The target is an archaeal PqqD family protein.

Target sequence: MRKKLYLTREEIMKLKPIHGRDVTWRKYPSGEVLVLKRDQGLKYKIAKKLLGDDVEPYRKYVLDEVGSLVWELCDGENTISDILRKISRKLDIEESKIEQYLLTYLRKLERKGLIEVK

Starting minibinder sequence: MSEDDFSILTAEELAIALAAGRMSPREYAEKARALFDSPEERRRGFRVYRRYRRMGRRELLRRLRAR

Backbone model:
Amino acid sequence: MRKKLYLTREEIMKLKPIHGRDVTWRKYPSGEVLVLKRDQGLKYKIAKKLLGDDVEPYRKYVLDEVGSLVWELCDGENTISDILRKISRKLDIEESKIEQYLLTYLRKLERKGLIEVK
Amino acid sequence: MSEDDFSILTAEELAIALAAGRMSPREYAEKARALFDSPEERRRGFRVYRRYRRMGRRELLRRLRAR
């Protein structure tokens, strides 16, 4: 998302993260989330051609407990500001101490194609 | 609060963390259970771990930081 390089902090904080369309997930009793993203890359296409429909088309990611809470809040309705506030209250940690970790994390999720941020 | 509280882990990252001593066997087993749904996946994960186990700790930590 090259447009985000030119956004102010205030503009970024109003964006609403949502799970990717090619993503499924489930939550374990530990509180950790498993995310499965459909892999459409060249490596998958070659494997499918050679091995047929038995090739599993998913990459798997495990999110830690705090990251899993953030993941669940990425519902296309919460702004990043809303997510920050909700995580701050849940963890009893000031927003200023969380904000950069949250933004970095959301960028990682976006870079991996696990969320869209708009 | 630390960067580790927002980890995104793959099979390779689990293997490196366990091999480097940055993850307990119990924690590895819990995350591996989530990540590996079949005997075949579990065997692949174990082979990945065995490969990294042969590396020195300093090299493992360097790879973990590079992520």

All structures and binding effects described here are computed predictions, not measurements.

What does E30→R, in the binder's second helix, do to the starting design?

Prediction: The mutant ranks higher and becomes the running best. The starting design has no reliable docked position, whereas the mutant has one, with R30 forming a salt bridge to target E32. Reversing the charge probably turns an unfavorable approach between acids into an attraction.

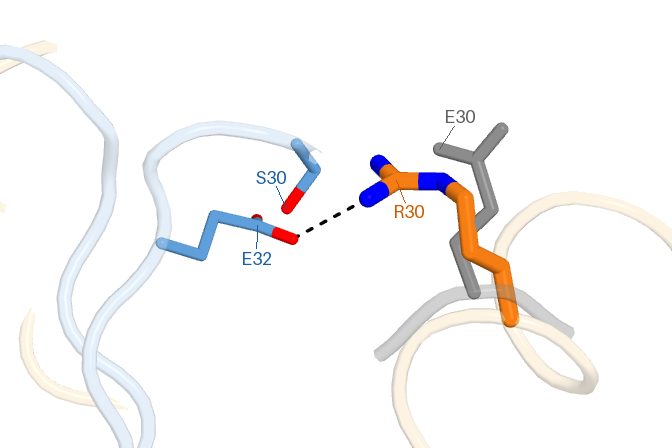
E30→R beside target S30 and E32, with the old side chain in gray, the new one in orange and target residues in blue. In every panel, a dashed line is a polar contact in that particular model; the discussion ignores those that don't recur across predictions.

With R30 in place, what follows from D4→N in the binder's N-terminal loop?

Prediction: The rank is about the same, and the running best stands. Aspartate and asparagine alike only graze target D64, so the charge here seems to matter little.

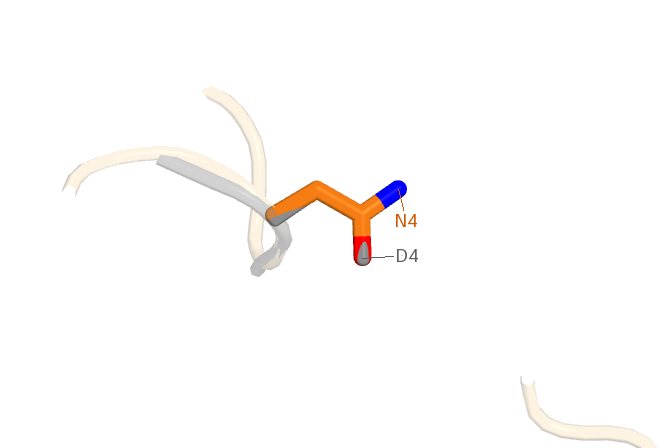
D4→N, with no target residue near enough to be drawn.

How does E41→L, in the binder's third helix, fare?

Prediction: It ranks far lower and is dropped. In the running best, E41 makes a salt bridge with target K60. Leucine has no charge to offer that lysine, and the mutant cannot be placed on the target with confidence.

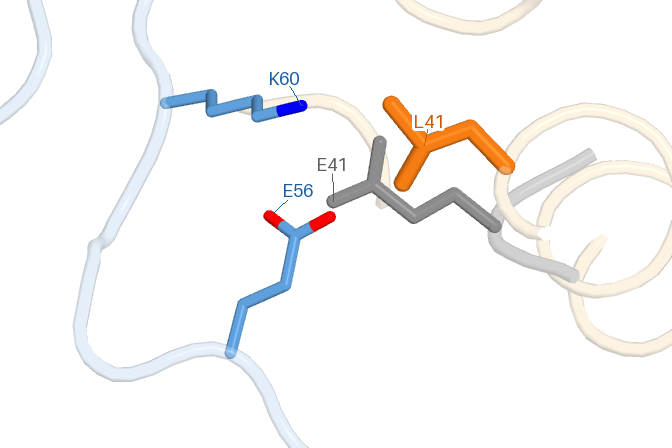
E41→L with target E56 and K60.

What happens with L35→A in the binder's second helix?

Prediction: Predicted affinity is lower, so leucine stays. L35 rests against target K60 and V62, both in a strand, and has a backbone hydrogen bond to K60. With alanine, the binding mode becomes uncertain. Alanine retains the backbone groups, which suggests that leucine's nonpolar bulk is what is missed.

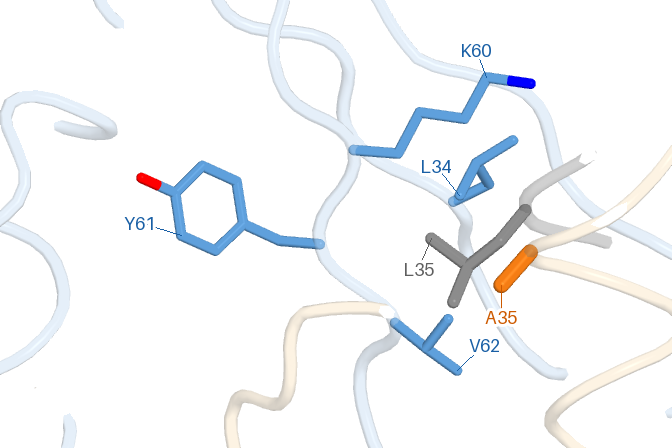
L35→A among target L34, K60, Y61 and V62.

What is the effect of D37→K, in the loop after that helix?

Prediction: The mutant ranks lower and is set aside. D37 forms salt bridges with target R26 and K60, while lysine loses them and brings its positive charge close to R26. Contacts also shift elsewhere: binder S7 gains a hydrogen bond to target D64, for example, and binder F6 loses its backbone bond to the same residue. The simplest reading is that this basic patch prefers an acidic partner.

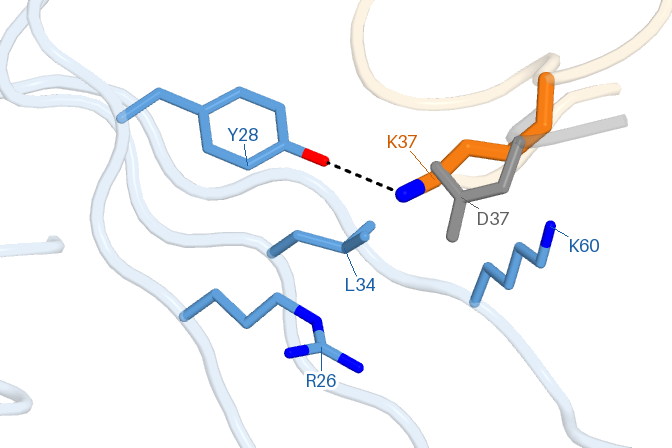
D37→K with target R26, Y28, L34 and K60.

How does the binder respond to S7→D in its N-terminal loop?

Prediction: It ranks lower, and serine is retained. S7 hydrogen-bonds with target D64, including a bond from backbone to backbone. The mutant yields no trustworthy pose. Aspartate would put a negative charge right beside D64, and the repulsion could unsettle this pairing.

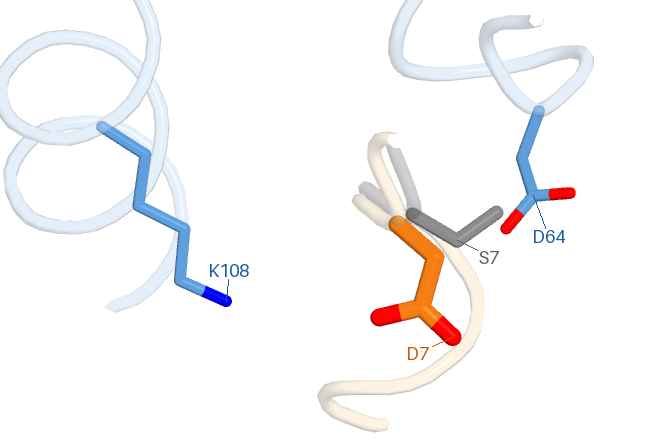
S7→D near target D64 and K108.

Back in the binder's second helix, what does R30→F do?

Prediction: Predicted affinity is lower, and arginine remains. Phenylalanine cannot reproduce the salt bridge to target E32, and the docking is uncertain, as it was with the original glutamate. Comparing these side chains suggests that the positive charge itself helps, beyond simply removing an acid.

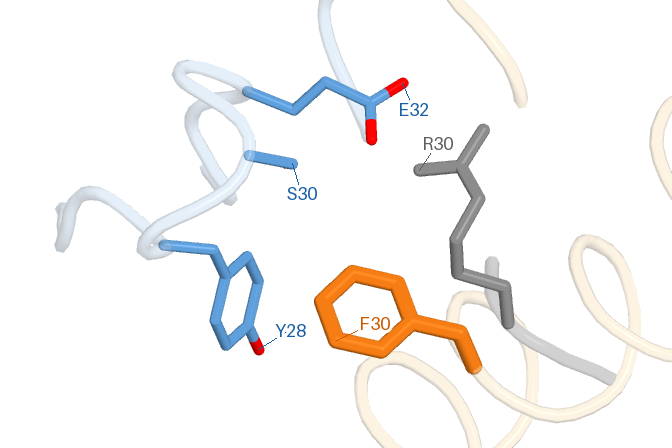
R30→F with target Y28, S30 and E32.

Where does D5→E, in the binder's N-terminal loop, rank?

Prediction: Far lower than the running best, so it is discarded. D5 lies against target V66 and close to the like charge of D64. With glutamate, no dependable pose emerges. The extra methylene might carry the charge nearer to D64, but the contacts do not establish why so small a change costs so much.

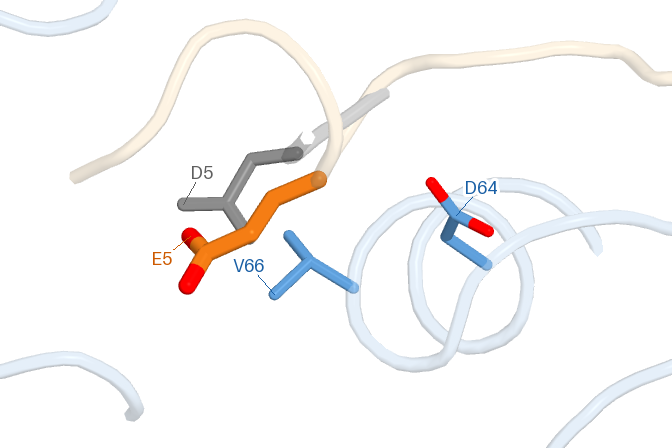
D5→E beside target D64 and V66.

Further along the same loop, what comes of L9→Y?

Prediction: The mutant ranks far higher and takes over as the running best, now E30→R/L9→Y. Tyrosine makes the same backbone-to-backbone hydrogen bond with target V62 that leucine did, and adds no contact of its own.

The differences lie elsewhere. Binder E3 now touches target Y101, and binder D5 is no longer close to target D64, though F6 and S7 each give up a hydrogen bond to D64. Binder E27 comes near the like charges of target E32 and D64. This mixed picture does not account for the large gain, although tyrosine may help the loop settle into a favorable shape.

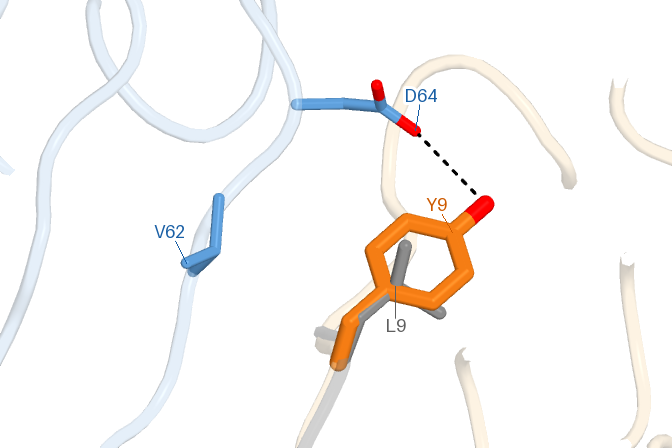
L9→Y with target V62 and D64.

On this background, how does E41→F perform in the binder's third helix?

Prediction: It ranks far lower and is not carried forward. E41 lies against target E56, despite their like charges, and forms its salt bridge with K60. Phenylalanine, like leucine before it, leaves the binder without a convincing placement. Both substitutions remove the carboxylate, so the pairing with K60 appears to outweigh any repulsion from E56.

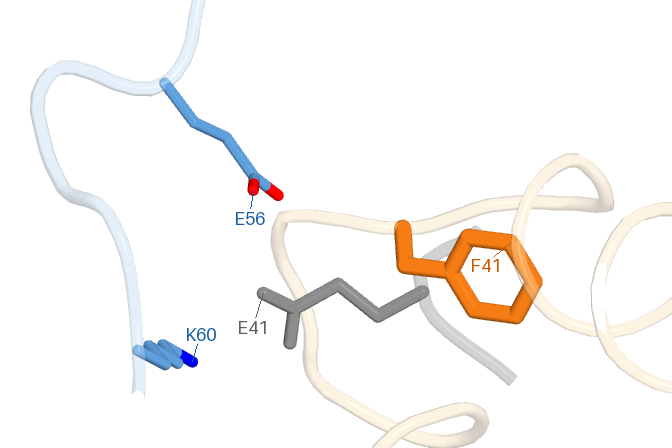
E41→F, overlaid on the earlier design's pose, with target E56 and K60.

What does R67→W do at the binder's C-terminus?

Prediction: Predicted affinity is far lower, so arginine is kept. R67 has a backbone hydrogen bond to target R111, whereas tryptophan lacks it and leans on K112 instead. Binder R30 also picks up contact with target S30, and binder L35 with target Y61. The added packing brings no net benefit. Losing the hydrogen bond or the positive charge may contribute, but the size of the drop is not evident from these contacts.

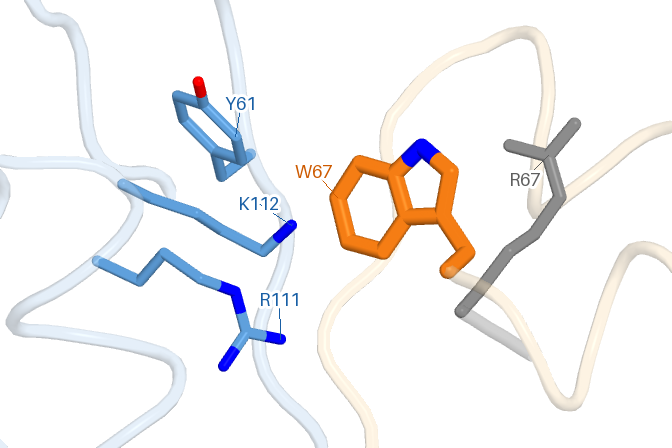
R67→W with target Y61, R111 and K112.

Returning to the binder's N-terminal loop, what is the result of D5→Q?

Prediction: The rank is essentially unchanged, and D5 stays. Both residues touch target V66 and share a backbone-to-backbone hydrogen bond with target G67. Glutamine is about as long as glutamate, so the earlier penalty may require extra reach and negative charge together. That comparison is tentative, because D5→E was made before Y9 was present.

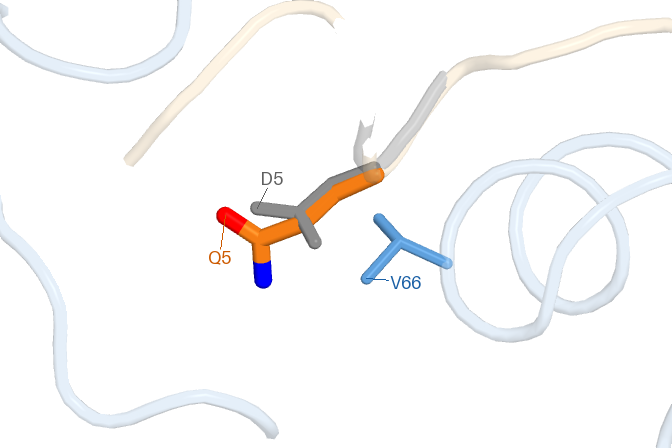
D5→Q beside target V66.

How does M1→V, at the binder's first residue, compare?

Prediction: It ranks about level with the running best and is not adopted. Methionine lies against target I93, I98 and Y101. The shorter valine keeps I93 and Y101 but no longer reaches I98, while binder L35 gains contact with target Y61. This nonpolar patch seems to accept either side chain.

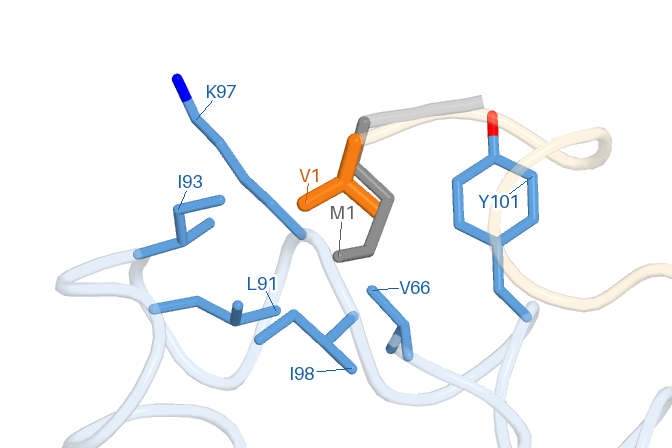
M1→V among target V66, L91, I93, K97, I98 and Y101.

What follows from I8→G in the binder's N-terminal loop?

Prediction: The mutant ranks far lower and is rejected. I8 nestles between target Y61 and L63, in a strand, and Y105, K108, L109 and K112, in a helix. With glycine, the binder has no well-defined position on the target. Removing the side chain would empty this largely nonpolar pocket and make the loop more flexible, so I8 looks like an anchor.

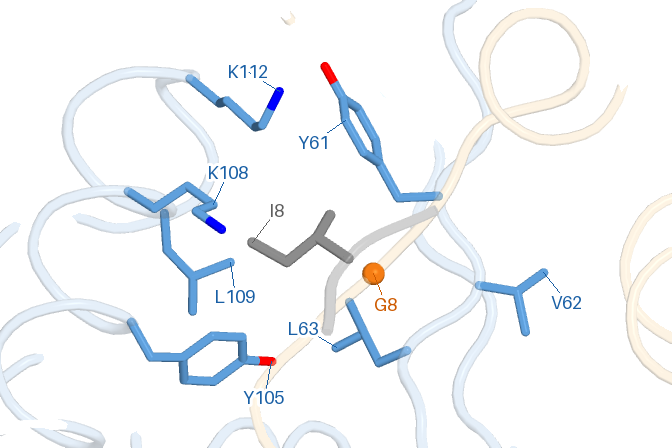
I8→G with target Y61, V62, L63, Y105, K108, L109 and K112.

And what does I8→K do at the same position?

Prediction: This mutant also ranks far lower, leaving isoleucine in place. Again the docking is unreliable. Lysine offers a long side chain, but would bring a positive charge into a greasy pocket bordered by target K108 and K112. Taken with glycine, this suggests that the site needs bulk that is also hydrophobic.

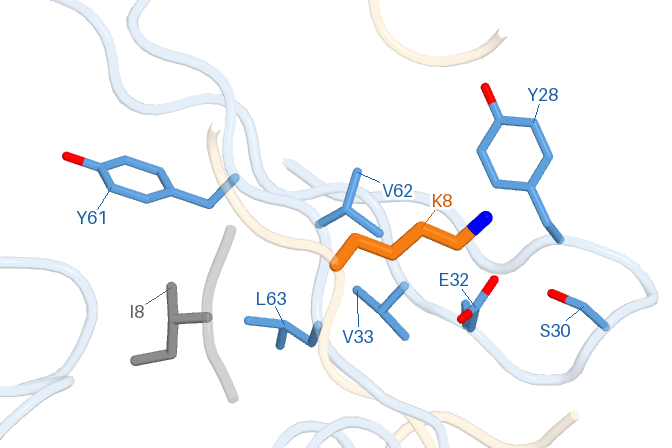
I8→K, superimposed on the earlier design's pose, with target Y28, S30, E32, V33, Y61, V62 and L63.

What is the outcome of K31→R in the binder's second helix?

Prediction: Predicted affinity is higher, and the running best becomes E30→R/L9→Y/K31→R. Lysine lies against target E32 and V62 and forms salt bridges with E32 and D64. Arginine keeps the packing and the bridge to E32 but gives up the one to D64.

Meanwhile, binder F6 regains its backbone hydrogen bond to target D64 and reaches I98, and binder E27 is no longer near target E32. Against that, binder D5 is again close to D64, M1 loses contact with I98, and E3 with Y101. The gain may come from arginine's broad guanidinium group suiting E32, or from the better seating of F6; the contacts do not separate these possibilities.

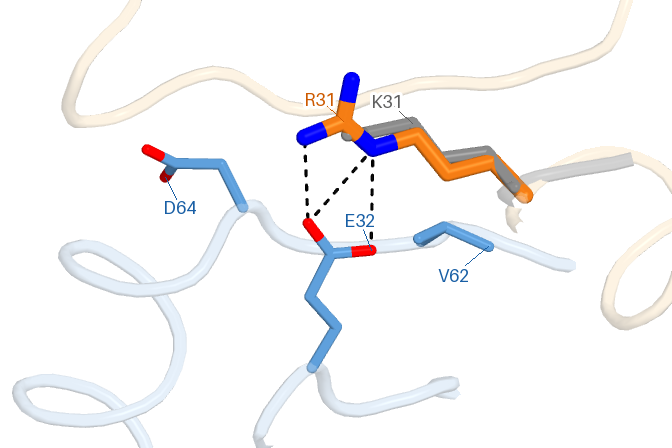
K31→R with target E32, V62 and D64.

In the same helix, what does R33→G do?

Prediction: The rank holds about steady, and R33 is kept. Neither residue makes lasting contact with the target, though in the mutant binder M1 touches target I98 again. Glycine often weakens a helix, but no such cost shows in this ranking.

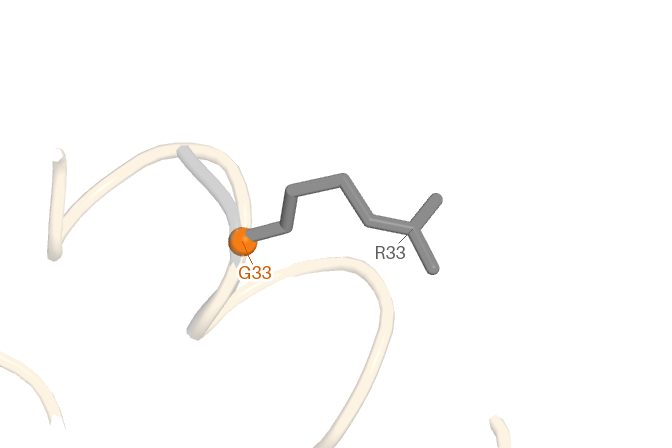
R33→G, with no target residue close enough to appear.

How does D5→S fare in the binder's N-terminal loop?

Prediction: Predicted affinity is about the same, so the running best is unchanged. Serine keeps the contact with target V66 and removes the like charge near D64, while binder M1 loses contact with target I93. Since glutamine is also tolerated, the charge of D5 appears neither necessary nor very costly.

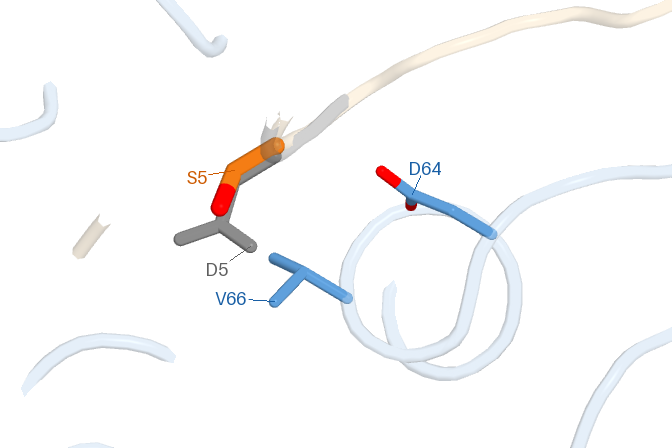
D5→S beside target D64 and V66.

The best design overall is E30→R/L9→Y/K31→R, which ranks far higher than the start and has a confidently predicted interface.

Final sequence: MSEDDFSIYTAEELAIALAAGRMSPREYARRARALFDSPEERRRGFRVYRRYRRMGRRELLRRLRAR

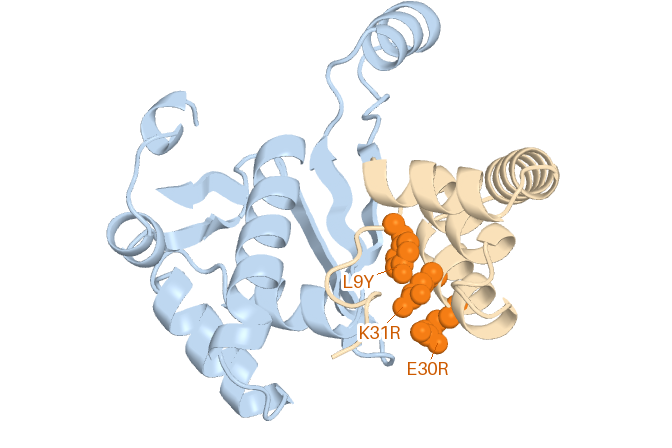
The whole final complex, with the target in pale blue, the binder in pale orange and side chains that differ from the start as orange spheres.

For this target, the predictions favor a binder loop that pairs with the target's backbone and fills the nonpolar sites alongside. Binder S7 and Y9 hydrogen-bond to the main chain of target D64 and V62, with serine preferred over aspartate at position 7 and tyrosine strongly preferred over leucine at position 9. Position 8 needs a hydrophobic side chain such as isoleucine for the pocket around target Y61, L63, Y105 and L109. Binder F6 sits among target V66, I98, Y101, L102 and Y105, although it is never substituted here. At position 35, leucine's bulk is favored against target K60, Y61 and V62.

Around this core, the predictions favor complementary charges: arginines at binder positions 30 and 31 for target E32, and acids at 37 and 41 for target K60. Binder positions 1, 4 and 33 tolerate the substitutions tried, and position 5 accepts glutamine or serine. The substitutions to avoid are those that empty or charge the I8 pocket, shrink L35, remove those salt bridges, put glutamate at position 5 or aspartate at position 7 near target D64, or replace the terminal R67 with tryptophan.